The target is a polymerase nucleotidyl transferase domain-containing protein from Streptomyces venezuelae, possibly just one domain of it: MMGVLPDLDPKTGLLPPGRYPASLSHLERAYVSAPGFADSSTRRHLWEEWQCHRAIVEAETGDIARTWLGGSFVSAKLDPGDIDVTYLLHSHVYDALDRDSLVSLDDLTDRSWCVERGMRIDAT

The starting design is a 67-residue minibinder: MTNKEKLKKVLKAFGLEDEAPIASKEKLKKVLKFVKKYPKEGEGLIEDEGETPAKDITAEEFEKLNV

Predicted structure:
Amino acid sequence: MMGVLPDLDPKTGLLPPGRYPASLSHLERAYVSAPGFADSSTRRHLWEEWQCHRAIVEAETGDIARTWLGGSFVSAKLDPGDIDVTYLLHSHVYDALDRDSLVSLDDLTDRSWCVERGMRIDAT
Amino acid sequence: MTNKEKLKKVLKAFGLEDEAPIASKEKLKKVLKFVKKYPKEGEGLIEDEGETPAKDITAEEFEKLNV
């Protein structure tokens, strides 16, 4: 079920305290395509870099249970420098990962490794 | 408590005790820092739609976890 994203606090530019379910299409509309971000120099590219990163994580794991986003990307900052994300797996999926996949996930959760590969993603 | 134990406590409070972050145990402090922002003003987080809705908890309830 798609949630409702709250307005950002006009004084701070940040999400109010809470956890807010949202679809990928809703996030793209709110944080990339929205008129207030039309002049952003980073948001479209960060979004695309994150979709690429997410696709790699999905390929390594087979099933991402849940994703959490935070940080300046989900704020009023016009030009965030990265996307902060946590990927959650079902425990049985995690426990079934082989060594090569665990090594890949270690790289995918290394910000410097990701940046070197054109993905400004700070993942856990 | 270890960071793994702290994170399990937080996940249990969200009703997500059968889930785990992709990060290795050496990186779990970073996950804890990320999720601790959740109950504070101006540090909300966005959740991509999951199969199971996570349980909402208040800032006061999170503080009681003492993590």

The site spans target strands carrying Arg19, Arg66, Trp68, Leu89 and Thr124, together with nearby loops and helices. All structures here, and all gains, losses and unchanged outcomes, are computed rather than measured. Residues belong to the binder unless marked as the target's.

## Trial 1

Problem: In the second helix, Val35 rests against target Trp68 and Pro39 grazes target Pro17. Explain what Val35→Ile with Pro39→Tyr does to predicted binding.

Solution: The pair enhances predicted binding and is carried forward. Ile35 still meets target Trp68, Tyr39 finds no steady partner, and Glu43 gains contact with target Leu14. Isoleucine may cover the ring better, but neither mutation is tested alone.

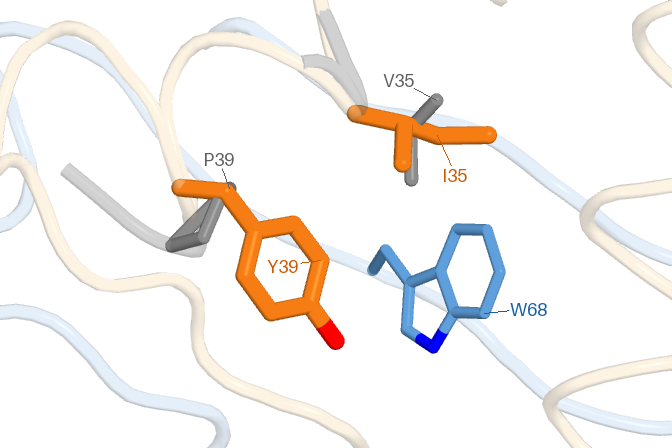
Val35→Ile and Pro39→Tyr with target Trp68, showing old side chains in gray, new ones in orange and target residues in blue. Throughout, dashed lines are the polar contacts of just the one model drawn; the text follows the consensus of the predictions, so the two can differ.

## Trial 2

Problem: Strand residue Ala20 pairs backbones with target Leu89, and loop residue Asp56 forms a salt bridge with target Arg19. Is binding preserved after Ala20→Val and Asp56→Asn?

Solution: Yes, predicted binding is essentially preserved, and neither mutation is kept. Val20 adds contact with target Tyr94 while Asn56 loses the bridge, so the effects may cancel or both be small.

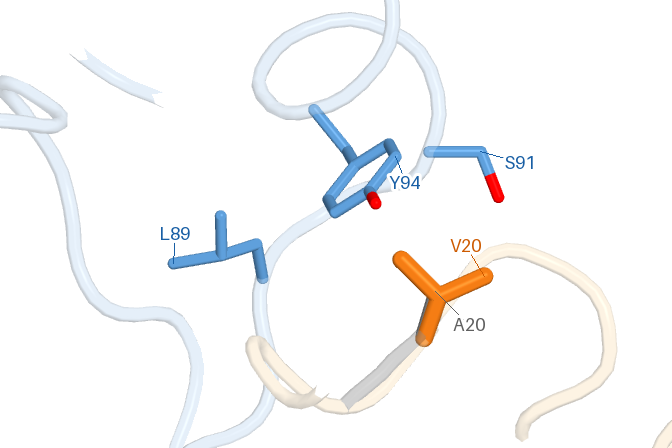
Ala20→Val with target Leu89, Ser91 and Tyr94.

## Trial 3

Problem: Strand residue Glu47 forms salt bridges with target Arg19 and Arg66, while loop residue Glu51 brushes target Ala65 and His90. Is the binder worse after Glu47→Asn and Glu51→Ile than the best design so far?

Solution: No, it is predicted to bind about the same, and the pair is set aside. Asn47 loses both bridges but keeps its backbone pairing and its hydrogen bond to target Trp68. Ile51 lies against target Ala65 and Arg66, perhaps compensating.

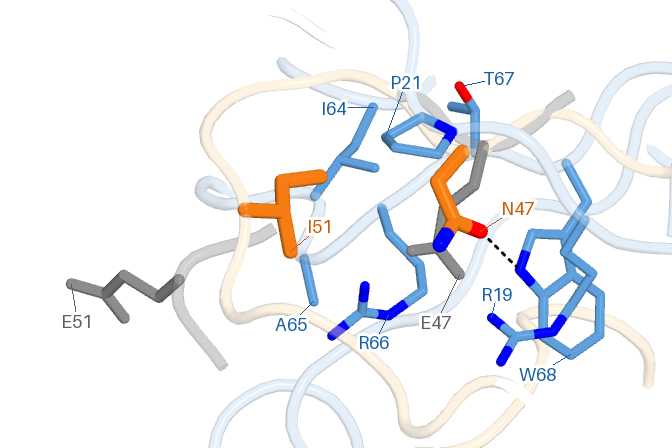
Glu47→Asn and Glu51→Ile with target Arg19, Ala65, Arg66 and Trp68.

## Trial 4

Problem: Glu51 only skims the target, and in the same loop Ala54's backbone hydrogen-bonds to target Arg19. Would Glu51→Lys with Ala54→Ser hurt how the binder sticks?

Solution: No, it is actually predicted to help, and both mutations are kept. Lys51 contacts target Ala65 and hydrogen-bonds to target Ile64's backbone, while Ser54 bonds to target Arg19. Asp48 and Glu49 also gain hydrogen bonds, suggesting a better-seated loop.

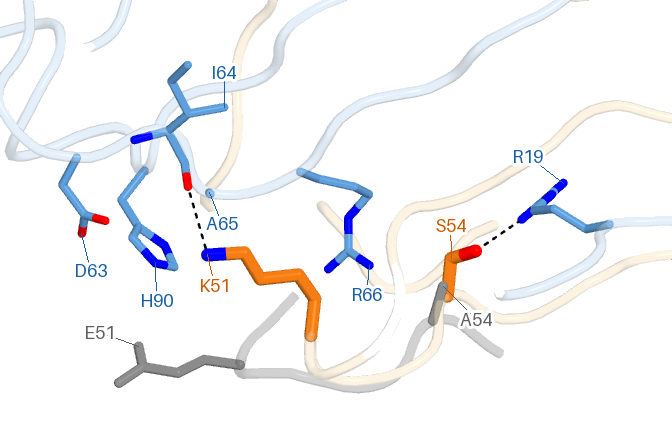
Glu51→Lys and Ala54→Ser with target Arg19, Asp63, Ile64 and Ala65.

## Trial 5

Problem: Strand residue Glu19 forms a salt bridge with target Arg66, and loop residue Asp48 hydrogen-bonds to target Thr67. Explain what Glu19→Ala with Asp48→Tyr does to binding.

Solution: The pair impairs predicted binding and is dropped. Ala19 loses the bridge. Tyr48 reaches target Ser23 and Leu24, but Glu49 stops pairing with target Ala22. The lost polar contacts may outweigh the new packing.

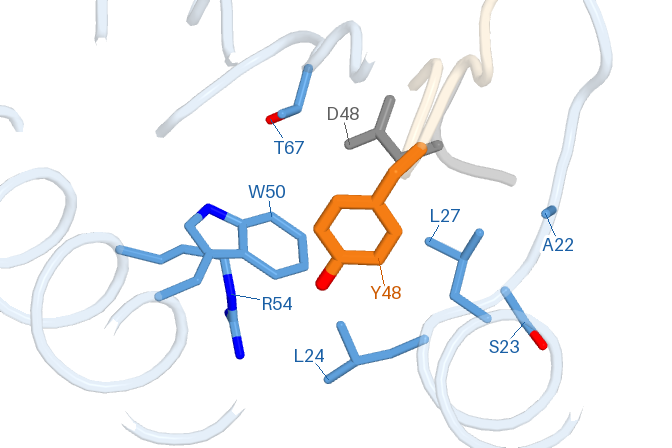
Asp48→Tyr with target Ser23, Leu24 and Thr67.

## Trial 6

Problem: Loop residue Glu17 lightly touches target Ser91, and Glu19 bridges to target Arg66. Is binding preserved after Glu17→Gly and Glu19→Lys?

Solution: No, predicted binding is reduced, and neither is kept. Gly17 has no steady contact. Lys19 lies along target Ala65, Leu88 and His90 without the bridge, and Leu16 leaves target Arg66. Reversing the charge beside that arginine is a plausible cause, though glycine may also loosen the loop.

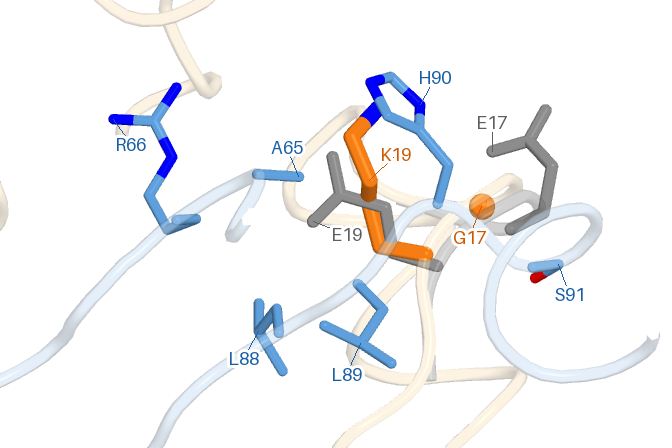
Glu17→Gly and Glu19→Lys with target Arg66, His90 and Ser91.

## Trial 7

Problem: Tyr38, in the second helix, leans on target Gly18. Is the binder worse after Tyr38→Val than the best design so far?

Solution: No, its modelled binding is about the same, and tyrosine stays. Val38 hardly reaches target Gly18, suggesting that the ring adds little.

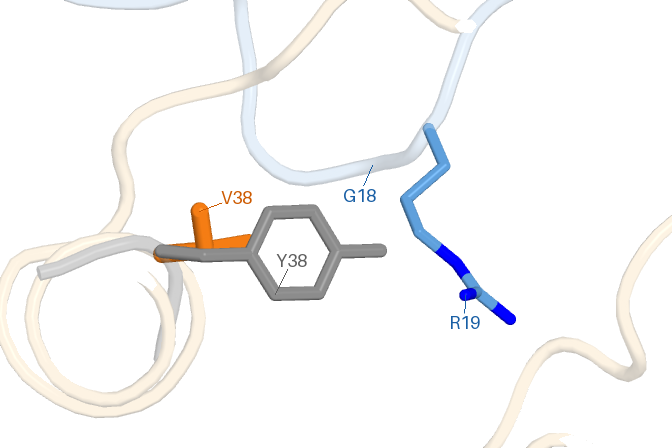
Tyr38→Val with target Gly18 and Arg19.

## Trial 8

Problem: Phe14, in the first helix, sits against target Arg19 and Trp68, and loop residue Lys55 bonds to that arginine through its backbone. Would Phe14→Tyr with Lys55→Tyr hurt binding?

Solution: Yes, it is predicted to hurt, and both are discarded. The tyrosines make the same contacts as the old residues, leaving the decline unexplained.

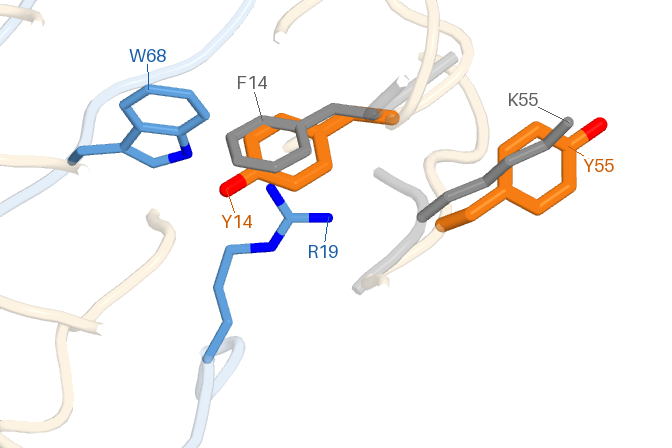
Phe14→Tyr and Lys55→Tyr with target Arg19 and Trp68.

## Trial 9

Problem: Loop residue Leu16 nestles against target Arg66 and Trp68. Explain what Leu16→Glu does to binding.

Solution: It greatly impairs predicted binding and is rejected. Glu16 gains salt bridges with target Arg19 and Arg66 but loses the tryptophan contact. Shedding water from a carboxylate may cost more than the bridges repay, especially as Glu47 already pairs with both arginines.

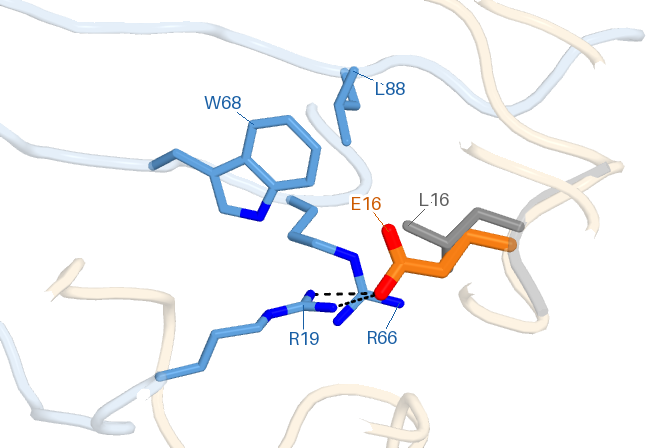
Leu16→Glu with target Arg19, Arg66 and Trp68.

## Trial 10

Problem: Tyr38 still rests on target Gly18. Is binding preserved in the Tyr38→Ala variant?

Solution: Predicted binding is preserved and improved, so Ala38 is kept. Its backbone hydrogen-bonds to target Gly18, and Tyr39 gains a hydrogen bond to target Arg19. Small, helix-favoring alanine may let the helix settle in a way that bulky tyrosine and branched valine do not.

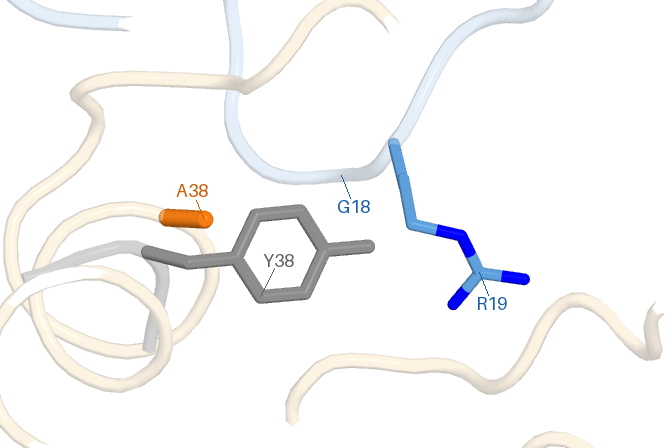
Tyr38→Ala with target Gly18 and Arg19.

## Trial 11

Problem: Tyr39 now touches target Gly18 and hydrogen-bonds to target Arg19. Is the binder worse after Tyr39→Ala than the best design so far?

Solution: Yes, it is predicted to bind worse, so tyrosine stays. Ala39 loses both contacts and merely brushes target Pro17. This position apparently benefits from tyrosine's reach and hydrogen bonding.

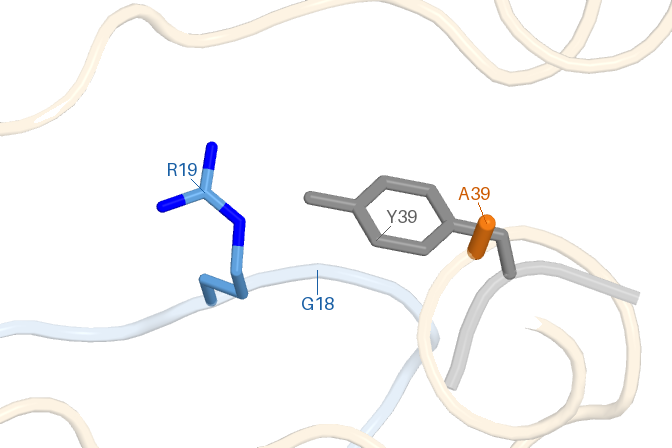
Tyr39→Ala with target Gly18 and Arg19.

## Trial 12

Problem: Loop residue Ala23 and helix residue Val31 both contact target Thr124. Would Ala23→Met with Val31→Ile hurt how the binder sticks?

Solution: Yes, it is predicted to hurt badly, and neither is kept. Met23 retains its contact and Ile31 moves to target Thr86, while Lys27 loses its salt bridge and hydrogen bond with target Asp106. The added bulk may crowd a close-fitting patch.

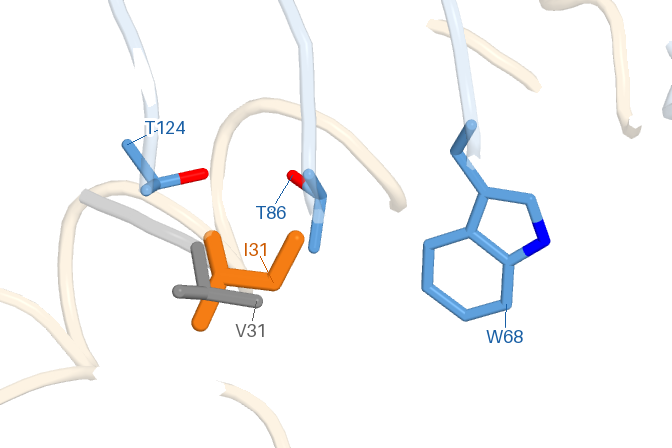
Val31→Ile with target Trp68, Thr86 and Thr124.

## Trial 13

Problem: Glu19 and Glu47 both bridge to target Arg66, and Glu47 also bonds to target Arg19 and Trp68. Explain what Glu19→Leu with Glu47→Trp does to binding.

Solution: The pair impairs computed binding and is dropped. Leu19 packs broadly and Trp47 meets target Pro21 and Arg66, but the salt bridges from both positions vanish. Nonpolar contact probably cannot replace both acids beside these arginines.

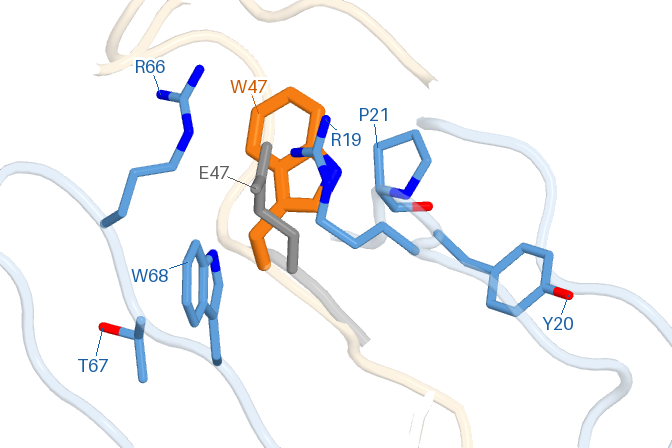
Glu47→Trp with target Arg19, Pro21, Arg66 and Trp68.

## Trial 14

Problem: Strand residue Leu45 pairs backbones with target Gly18 and Tyr20 and touches target Trp68. Is binding preserved after Leu45→Met?

Solution: Yes, predicted binding is essentially preserved, and leucine stays. Met45 holds those contacts and adds target Arg19, while a few others slip elsewhere. Either nonpolar side chain seems adequate.

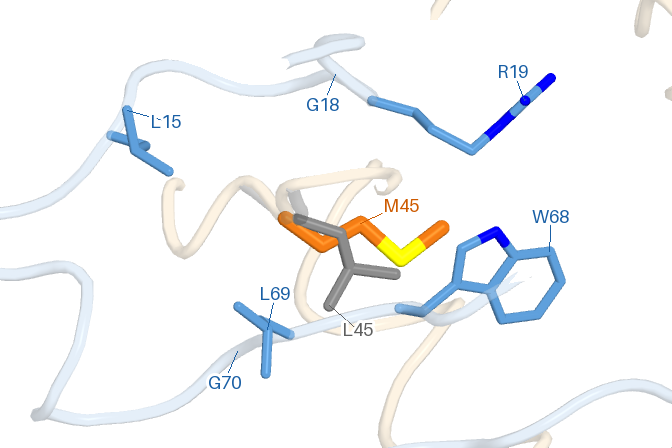
Leu45→Met with target Gly18, Arg19 and Trp68.

## Trial 15

Problem: Leu16 touches target Arg66. Loop residue Ile22 sits among target Val57, Tyr87, Leu89, Leu105 and Thr109, pairing backbones with the tyrosine. Is the binder worse after Leu16→Gln and Ile22→Phe?

Solution: Yes, it is expected to bind worse, and both are discarded. Gln16 hydrogen-bonds to target Arg19 and Arg66. Phe22 shifts toward target Tyr94 and Leu102 and loses the backbone pairing. The ring may not fit isoleucine's pocket, although losing Leu16 could also matter.

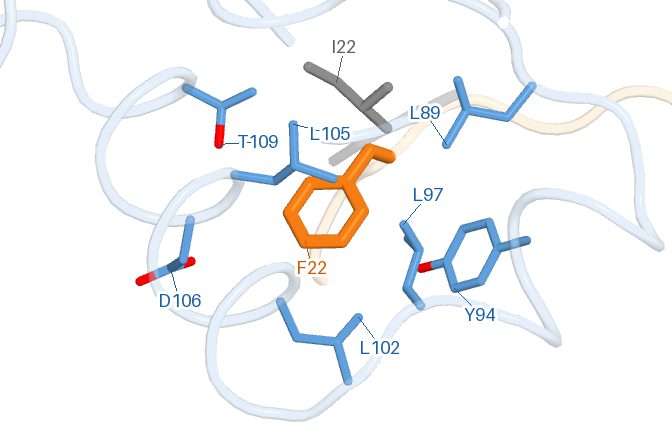
Ile22→Phe with target Leu89, Tyr94, Leu102 and Leu105.

## Trial 16

Problem: Leu16 lies against target Arg66, and Ile35 against target Trp68. Would Leu16→Phe with Ile35→Met hurt binding?

Solution: Yes, the predicted loss is large, and neither is kept. Phe16 adds contacts with target Arg19 and Trp68, and Met35 stays on the tryptophan, but Lys27 and Asp48 lose polar contacts. Crowding around that ring may unsettle the wider interface.

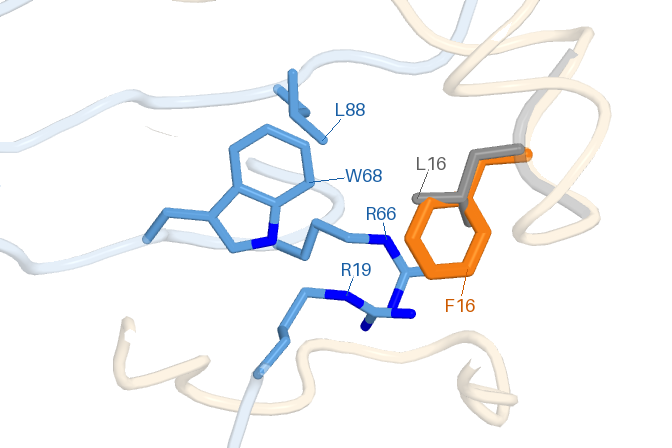
Leu16→Phe with target Arg19, Arg66 and Trp68.

## Trial 17

Problem: In separate loops, Asp18 pairs backbones with target Ser91, and Glu49 with target Ala22. Explain what Asp18→Thr with Glu49→Lys does to binding.

Solution: The pair severely impairs predicted binding and is rejected. Neither new residue holds a steady contact, and the binder shifts on the target. One or both original residues may help position their loops for backbone bonding.

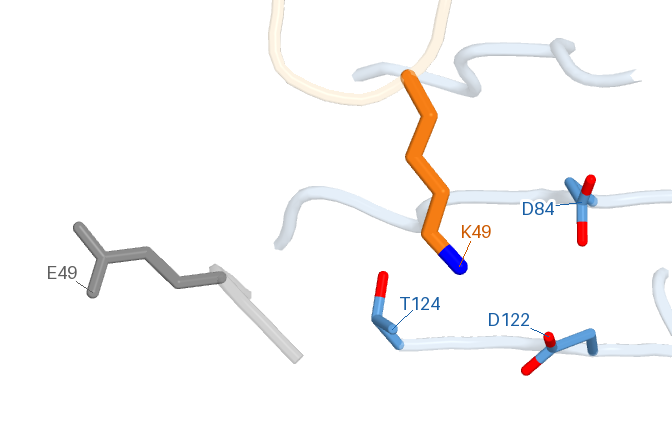
Glu49→Lys, with the old binder overlaid on the new pose, and target Asp84, Asp122 and Thr124.

## Trial 18

Problem: Val31 contacts target Thr124, and loop residue Gly44 pairs backbones with target Leu15. Is binding preserved after Val31→Gln and Gly44→Glu?

Solution: No, predicted binding is sharply reduced, and both are dropped. Gln31 makes only glancing contact, while Glu44 touches target Leu15 and Val74 but loses the backbone bond. The loop may need glycine's flexibility, and glutamine may be a poor substitute for compact valine.

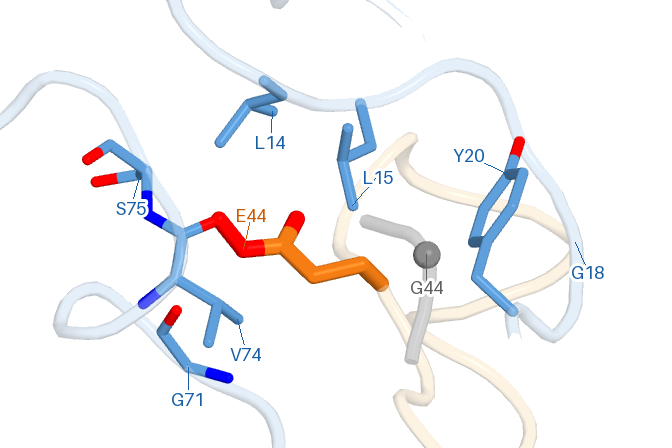
Gly44→Glu with target Leu15 and Val74.

## The final design

The best design overall comes from trial 10 and carries Val35→Ile, Tyr38→Ala, Pro39→Tyr, Glu51→Lys and Ala54→Ser. It is predicted to bind far better than the start, with a confidently modelled interface.

Final sequence: MTNKEKLKKVLKAFGLEDEAPIASKEKLKKVLKFIKKAYKEGEGLIEDEGKTPSKDITAEEFEKLNV

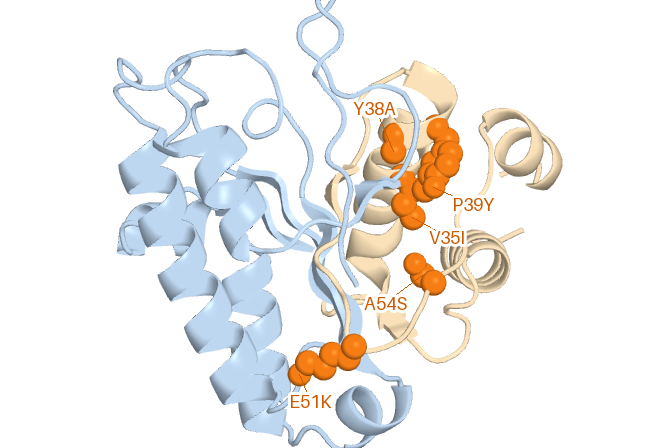
The final complex, with the target in pale blue, the binder in pale orange and side chains that differ from the start as orange spheres.

The predictions favor a binder that pairs backbones with the target along positions 18–22 and 44–49, supported by well-fitted nonpolar side chains. Ile22 and Ile46 occupy hydrophobic patches, while Phe14, Phe34, Ile35 and leucine or methionine at 45 surround target Trp68.

Around this core, they favor Glu19 beside target Arg66, and Lys27, Lys30 and Lys51 facing target Asp106, Asp122 and Asp63, respectively. Glu47 bridges to target Arg19 and Arg66, though asparagine is tolerated there alongside Ile51. Single mutations give the clearest preferences: leucine over glutamate at 16, small alanine at 38 and hydrogen-bonding tyrosine at 39.

Less certainly, because the evidence comes from paired mutations, the predictions disfavor removing the acid at 19, adding bulk at 16, 22, 23 or 31, and disturbing the backbone-bonded loop residues Asp18, Gly44 and Glu49.